# Nanobody design against a DUF4411 family protein

The target is a DUF4411 family protein from Betaproteobacteria, possibly a single domain of it: MSGVQPKVKYCIDTCAIVDAGERYYPIDVFPTFWDNLDGLAQSGRLKAPNMLVKELGKQTEAWRDWVYSRADLLLIPPDREFFSHLTDVVQVYESYNNGQFNMEKIGGDPFFIALAKQYHLTLITVENNRQGGFRIPHICKQLNIKTVTLLGLNRSENWKF

The starting binder is a 125-residue nanobody (VHH): QVQLVESGGGLVQAGGSLRLACIASGRTSRIKAMAWFRQAPGKEREFVAAINWRSGNTYYGESVKGRFTISRDNAKNTVYLQMNRLKPEDTAVYFCAAAQVAGIYYDNEDAYKFWGQGTQVTVSS

This is the structural model for those sequences.
């Protein structure tokens, strides 16, 4: 067996895709970023839980259409193992939220972490939560899940624009 | 560590009504949702109804919507399924299930960690 250097596989959360599309890399200005992201999706190195499309809603943005047209490449449906990982993630959240965690109110963050946990993915996310709530990087650290920002992704993949 | 025991099954005439109960015991404090599934002979298990334990929000399979009602009694750790206008097609073993996560996958049996033994419902024509 000649040298094996497994390439990093990623999970992208909702906030990261929205920030990319609306703030840092609008498709009309930075098409190369989205071509590179498509390269990850086509090679099976970029994944997301089905929760992603539910959080993006039905708005008519070019980056939303980019996601929807690649759903078969990106989305991993949940299985029994996923729900086992999700339970572990929720228990960590509950330890910080004094047992008051409610997934219907908090949104989909635990789903993205659970998928990254199940498949050993690096989670692409935003670092910042200024409201003092539970932050994805903090929860991921407790679960030994690696996270990167959009800038960290560019550096990890040596992407230049 | 959670036990679920169904009751209330039996034989009933088409057009009739029946009420199932499911009592949860053991370490129930982490139950986030409870549901009913059913399995007719030779068929796959089918989602019937679910309830979010904290909010009380309810969810129904298309084949039972408008006829069945799921409800809960938090003090007794019990979930109920009121089945009205029963049809022969409702004949099945009905299973109670409980999940330690609540979310958008209420109809996915893989989300439910704990299951009861089932109770038979038979609807005669």

The site is mostly helical. The target offers nonpolar side chains, including M51, F83, L86 and F111, among polar and charged ones such as N50, K54, E55, E94 and E104.

Structures and outcomes alike are computed rather than measured, with each effect judged by comparing predicted interfaces. Each trial starts from the best design so far, called the parent. Numbering is sequential along each chain and follows no antibody scheme.

## 1. V to N at position 101

This CDR3 swap lowers predicted affinity, so V101 stays. A nonpolar branch becomes a polar amide, but neither design docks reliably enough to tie the loss to a contact.

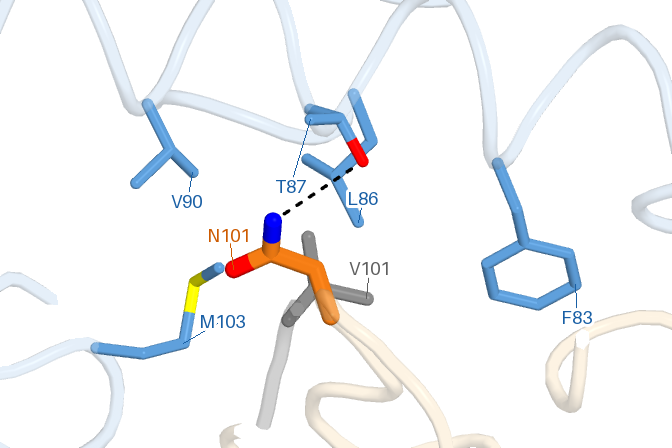
V to N at position 101, with the old side chain gray, the new one orange, and target F83, L86, T87, V90 and M103 blue. In every panel, a dashed line is a polar contact in that particular model; the discussion ignores those that don't recur across predictions.

## 2. A to M at position 102, I to Y at position 104

With both CDR3 side chains enlarged, the design is predicted to bind worse, and the pair is dropped. The pose remains uncertain, and neither swap can be blamed alone.

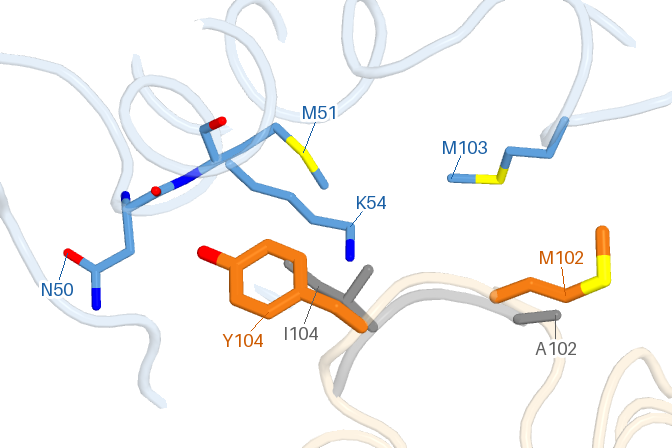
A to M at position 102 and I to Y at position 104, with target N50, M51, K54 and M103.

## 3. R to N at position 30

Predicted affinity is essentially unchanged by this CDR1 swap, and R30 is retained. Removing the positive charge seems to matter little while the binder has no settled placement.

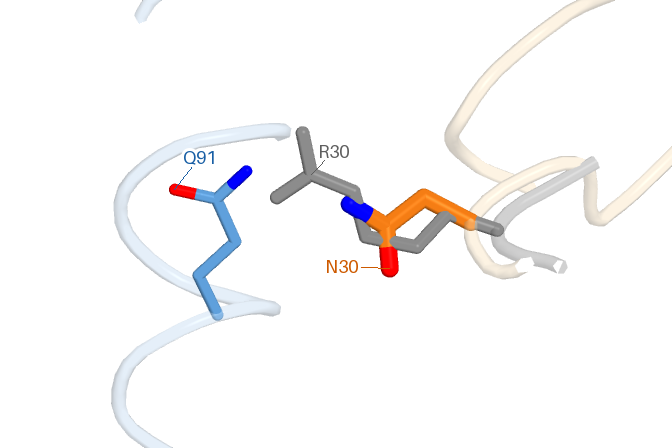
R to N at position 30, with target Q91.

## 4. A to P at position 111

Proline in CDR3 brings a predicted loss and is discarded. It restricts the backbone and removes an amide hydrogen, which may disturb the loop, though there are no dependable contacts to check.

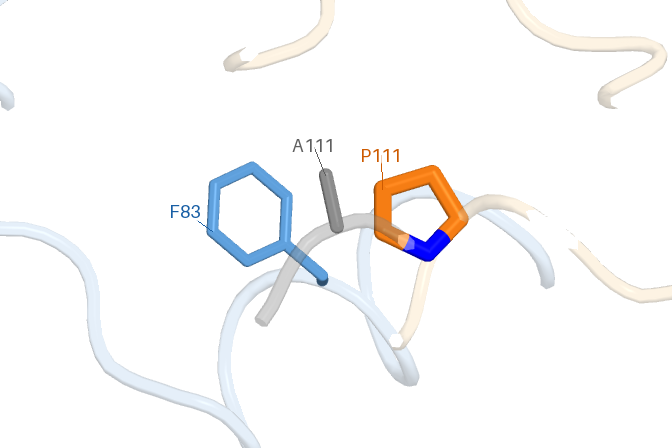
A to P at position 111, with target F83.

## 5. Y to H at position 105

The modelled interaction gets weaker with this CDR3 swap, so Y105 stays. Histidine's smaller, more polar ring may offer less surface to bury, but both poses are too uncertain to confirm this.

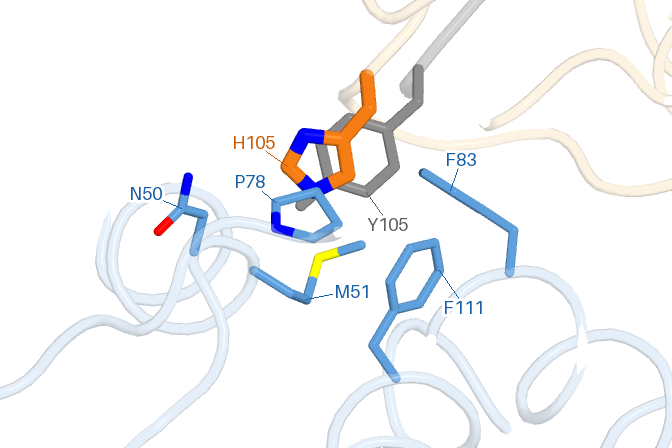
Y to H at position 105, with target N50, M51, P78, F83 and F111.

## 6. A to Y at position 111

Predicted affinity falls with tyrosine here, and the parent stands. No reliable pose explains why. Since proline also loses, this CDR3 position may prefer a small residue with an ordinary backbone.

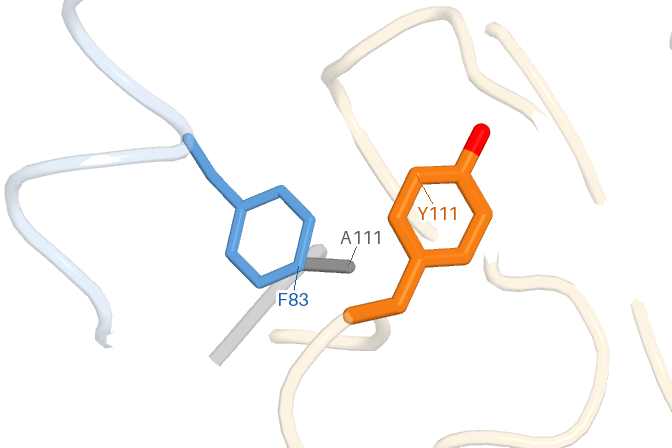
A to Y at position 111, with target F83.

## 7. Y to D at position 112

Trading this CDR3 ring for a short acid gives a predicted loss, so Y112 remains. The ring might support the loop's shape, although the unsettled poses leave the cause open.

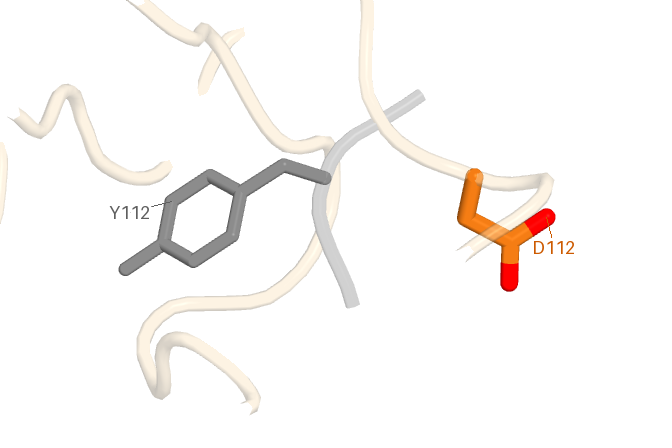
Y to D at position 112, with the old binder laid onto the new pose and no target residue near enough to draw.

## 8. Q to S at position 100

With this polar CDR3 side chain shortened, the design is predicted to bind worse. Neither version yields trustworthy contacts, and the starting sequence is still the parent.

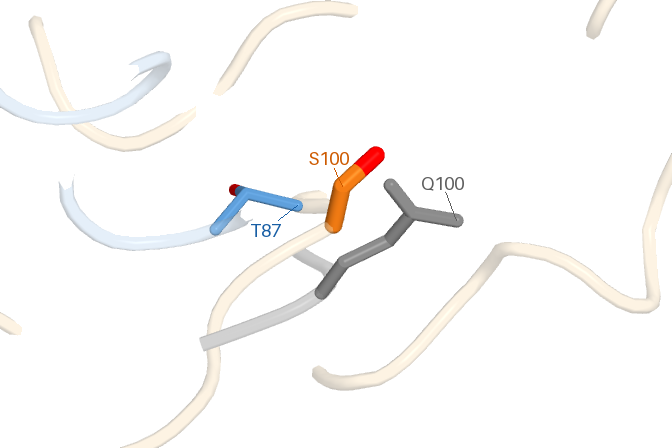
Q to S at position 100, with target T87.

## 9. I to F at position 104, D to L at position 110

Predicted affinity rises with these two CDR3 swaps, and both are carried forward. Unlike its parent, the design takes a defined pose. Binder F104 lies against target M51, K54, G107 and F111, while binder L110 rests on target D79 and F83.

An aromatic ring suits the nonpolar surface of methionine and phenylalanine. Leucine can cover target F83, and removing the aspartate may avoid repulsion from target D79. Either swap, or both, could account for the gain.

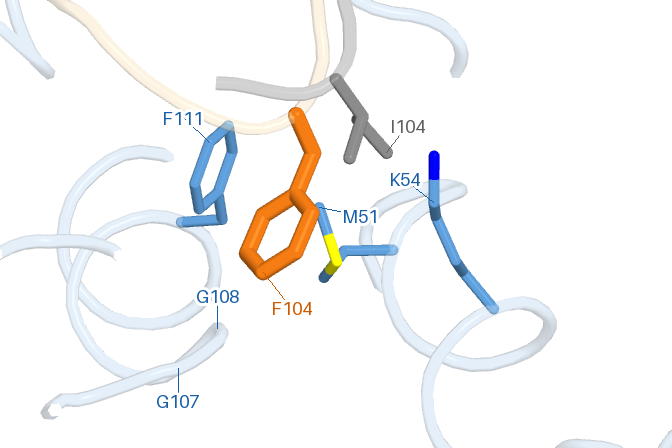
I to F at position 104, with target M51, K54, G107, G108 and F111.

## 10. R to Q at position 54

The modelled interaction gets stronger with this CDR2 swap, which joins the parent. Binder R54 only grazes target G99, Q100 and F101, and Q54 has no consistent partner in this model. New contacts therefore do not explain the result. A long, charged side chain may simply be costly beside a loop that offers it no salt bridge.

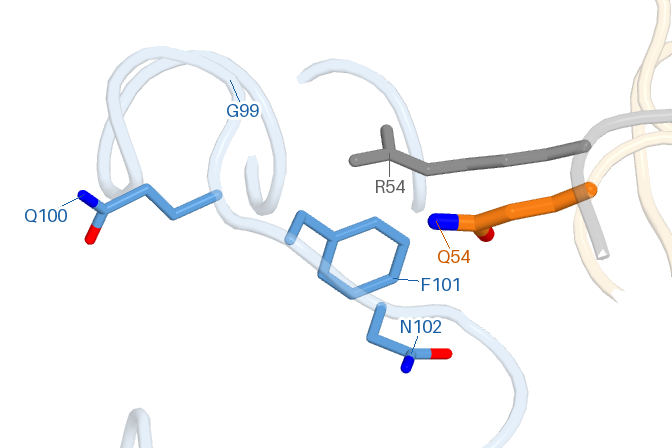
R to Q at position 54, with target G99, Q100, F101 and N102.

## 11. K to L at position 32, F to L at position 104

Placing leucine in both CDR1 and CDR3 causes a large predicted loss, and neither swap is kept. In the parent, binder K32 forms a salt bridge with target E94, and binder F104 sits against target M51 and F111. The variant has no dependable pose. Leucine supplies neither the charge nor the broad ring, so both swaps are plausible causes.

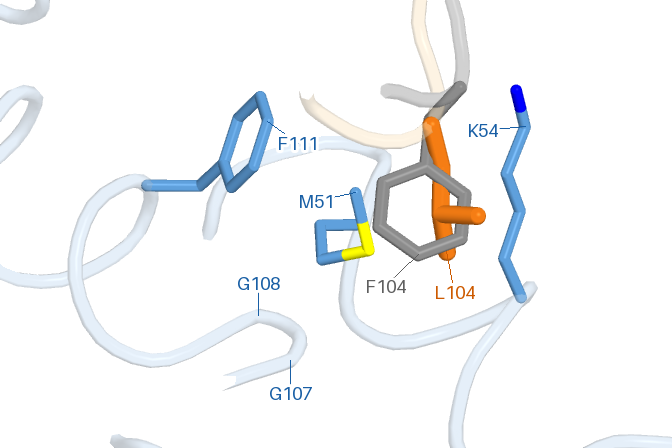
F to L at position 104, with target M51, K54, G107, G108 and F111.

## 12. F to Y at position 104

With a hydroxyl added to this CDR3 ring, the design is predicted to bind far better and becomes the parent. Binder Y104 keeps the packing against target M51 and F111 and extends it to K54 and E55. It also makes a hydrogen bond to target E55 and a backbone hydrogen bond to target K54.

Further hydrogen bonds appear from binder N57 to target E104, and from binder Y105 to target N50 and the M51 backbone. Tyrosine seems to match a nonpolar patch with a polar rim, and may help seat the neighbouring residues.

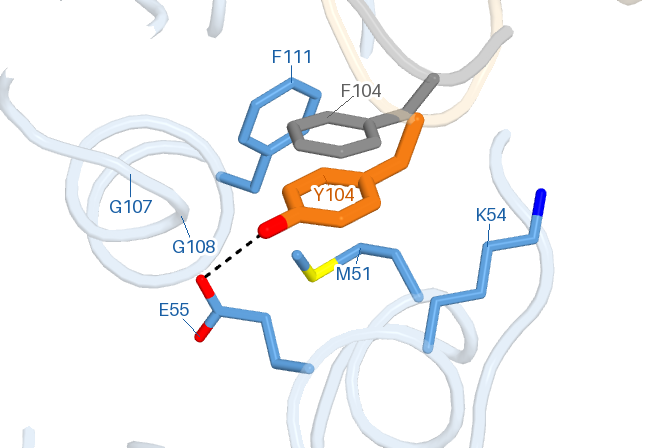
F to Y at position 104, with target M51, K54, E55 and F111.

## 13. Q to N at position 100, V to L at position 101

Predicted affinity falls sharply with these adjacent CDR3 swaps, so the parent is unchanged. Binder Q100 brushes target T87 and V90, whereas N100 brushes only T87. Binder L101 keeps valine's contacts with target L86 and T87 and also reaches F83 and V90.

Elsewhere, binder R30 loses its packing against target Q91. The hydrogen bond from binder S55 to target E104 goes too, as does the backbone bond between binder Y104 and target K54. The binder may be shifting, but this trial cannot separate the swaps.

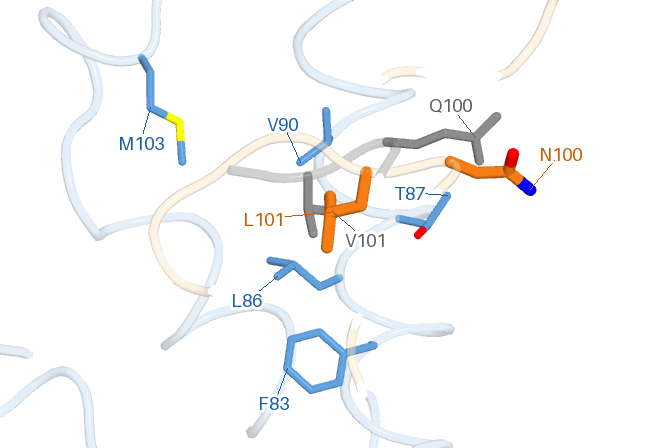
Q to N at position 100 and V to L at position 101, with target F83, L86, T87 and V90.

## 14. K to W at position 32, L to I at position 110

The modelled interaction gets much weaker with this CDR1 and CDR3 pair, which is dropped. The parent pairs binder K32 with target E94 and sets binder L110 against target D79 and F83, while the variant cannot be placed reliably. Tryptophan cannot form the salt bridge, and isoleucine branches closer to the backbone, which may alter the fit. Both trials that remove K32 lose the pose, which suggests it matters, but neither isolates it.

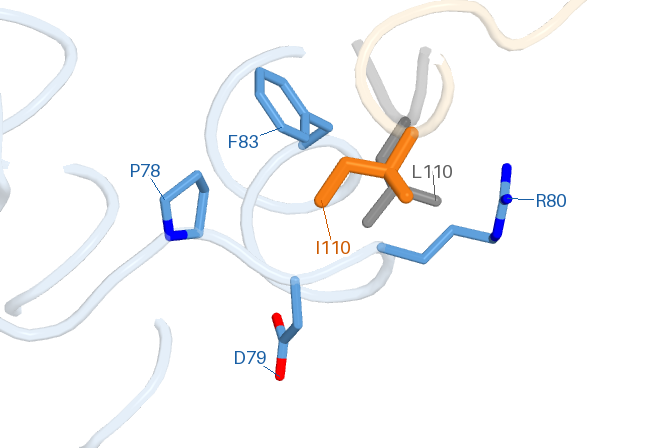
L to I at position 110, with target P78, D79, R80 and F83.

## 15. V to L at position 101

On its own, this CDR3 swap gives a large predicted loss, so valine stays. Leucine again adds target F83 and V90 to the contacts with L86 and T87, and binder Y104 now touches target G107. However, binder R30 leaves target Q91, and binder N52 and S55 lose their hydrogen bonds to target E104.

Leucine alone is thus enough for a loss like that in trial 13. Its extra carbon may act as a wedge, adding local packing while pushing CDR1 and CDR2 off their partners.

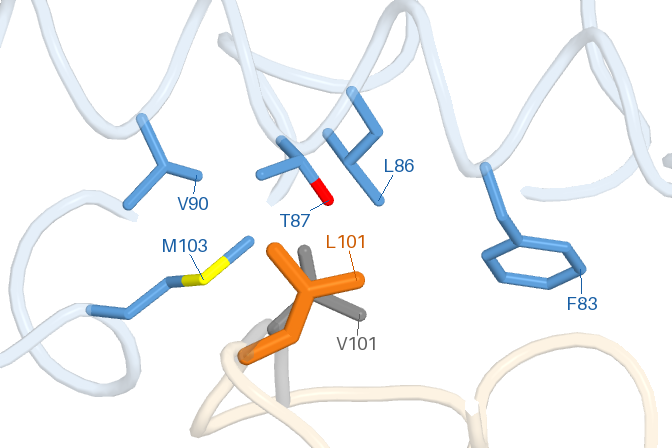
V to L at position 101, with target F83, L86, T87, V90 and M103.

## 16. Q to R at position 54

With arginine restored in CDR2, the design is predicted to bind far worse, and glutamine is kept. In this parent, binder Q54 rests against target N102, which R54 only skims. The hydrogen bond from binder Y105 to target N50 also disappears. Together with trial 10, this suggests that arginine's length or charge fits poorly beside this loop.

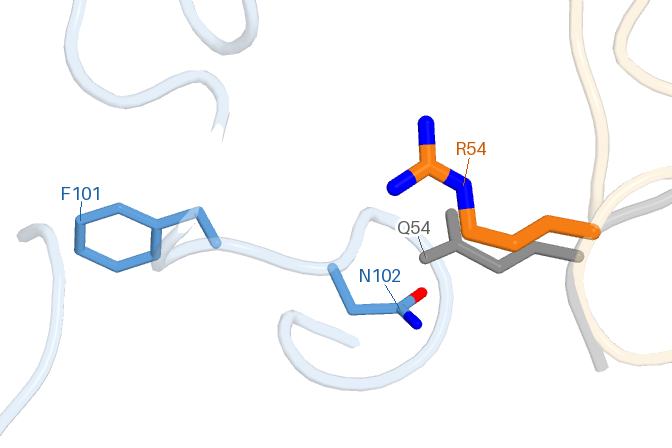
Q to R at position 54, with target F101 and N102.

## The final design

The best design comes from trial 12. It carries R to Q at position 54, I to Y at position 104 and D to L at position 110. Its interface is modelled with confidence, and it is predicted to bind far better than the start.

Final sequence: QVQLVESGGGLVQAGGSLRLACIASGRTSRIKAMAWFRQAPGKEREFVAAINWQSGNTYYGESVKGRFTISRDNAKNTVYLQMNRLKPEDTAVYFCAAAQVAGYYYDNELAYKFWGQGTQVTVSS

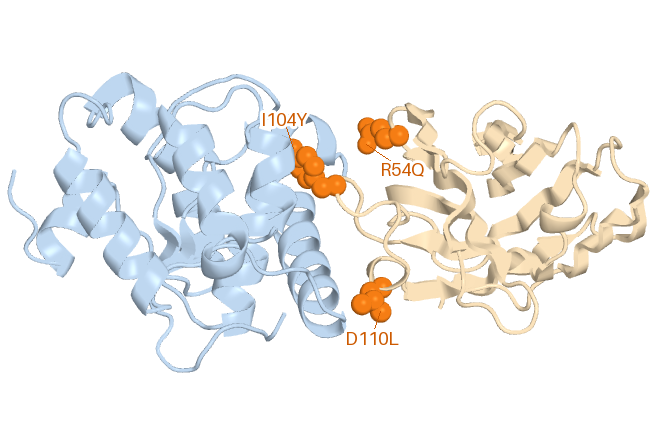
The final complex, with the target pale blue, the binder pale orange and side chains that differ from the start as orange spheres.

## What this target wants from a binder

The predictions favor a CDR3 that covers the target's nonpolar surface and hydrogen-bonds to its edges. The clearest preference is for tyrosine at binder position 104, against target M51 and F111 and bonded to K54 and E55. Beside it, binder Y105 spans target M51, P78, F82, F83 and F111 and bonds to N50. Binder N108, L110 and A111 gather around target F83, and compact binder V101 fits against target L86 and T87.

In the other loops, the favored side chains are polar. Binder K32 supplies a positive charge for target E94, and binder R30 leans on target Q91. Binder N52, S55 and N57 hydrogen-bond to target E104, while neutral binder Q54 meets target N102.

The predictions disfavor arginine at binder position 54 and leucine at 101, even though that leucine touches more of the target. Replacing K32 or L110 looks risky, although the evidence comes only from paired swaps. N101, S100, H105, P111, Y111 and D112 in the binder each give a predicted loss too, but are tested only in the starting design, where the pose is uncertain.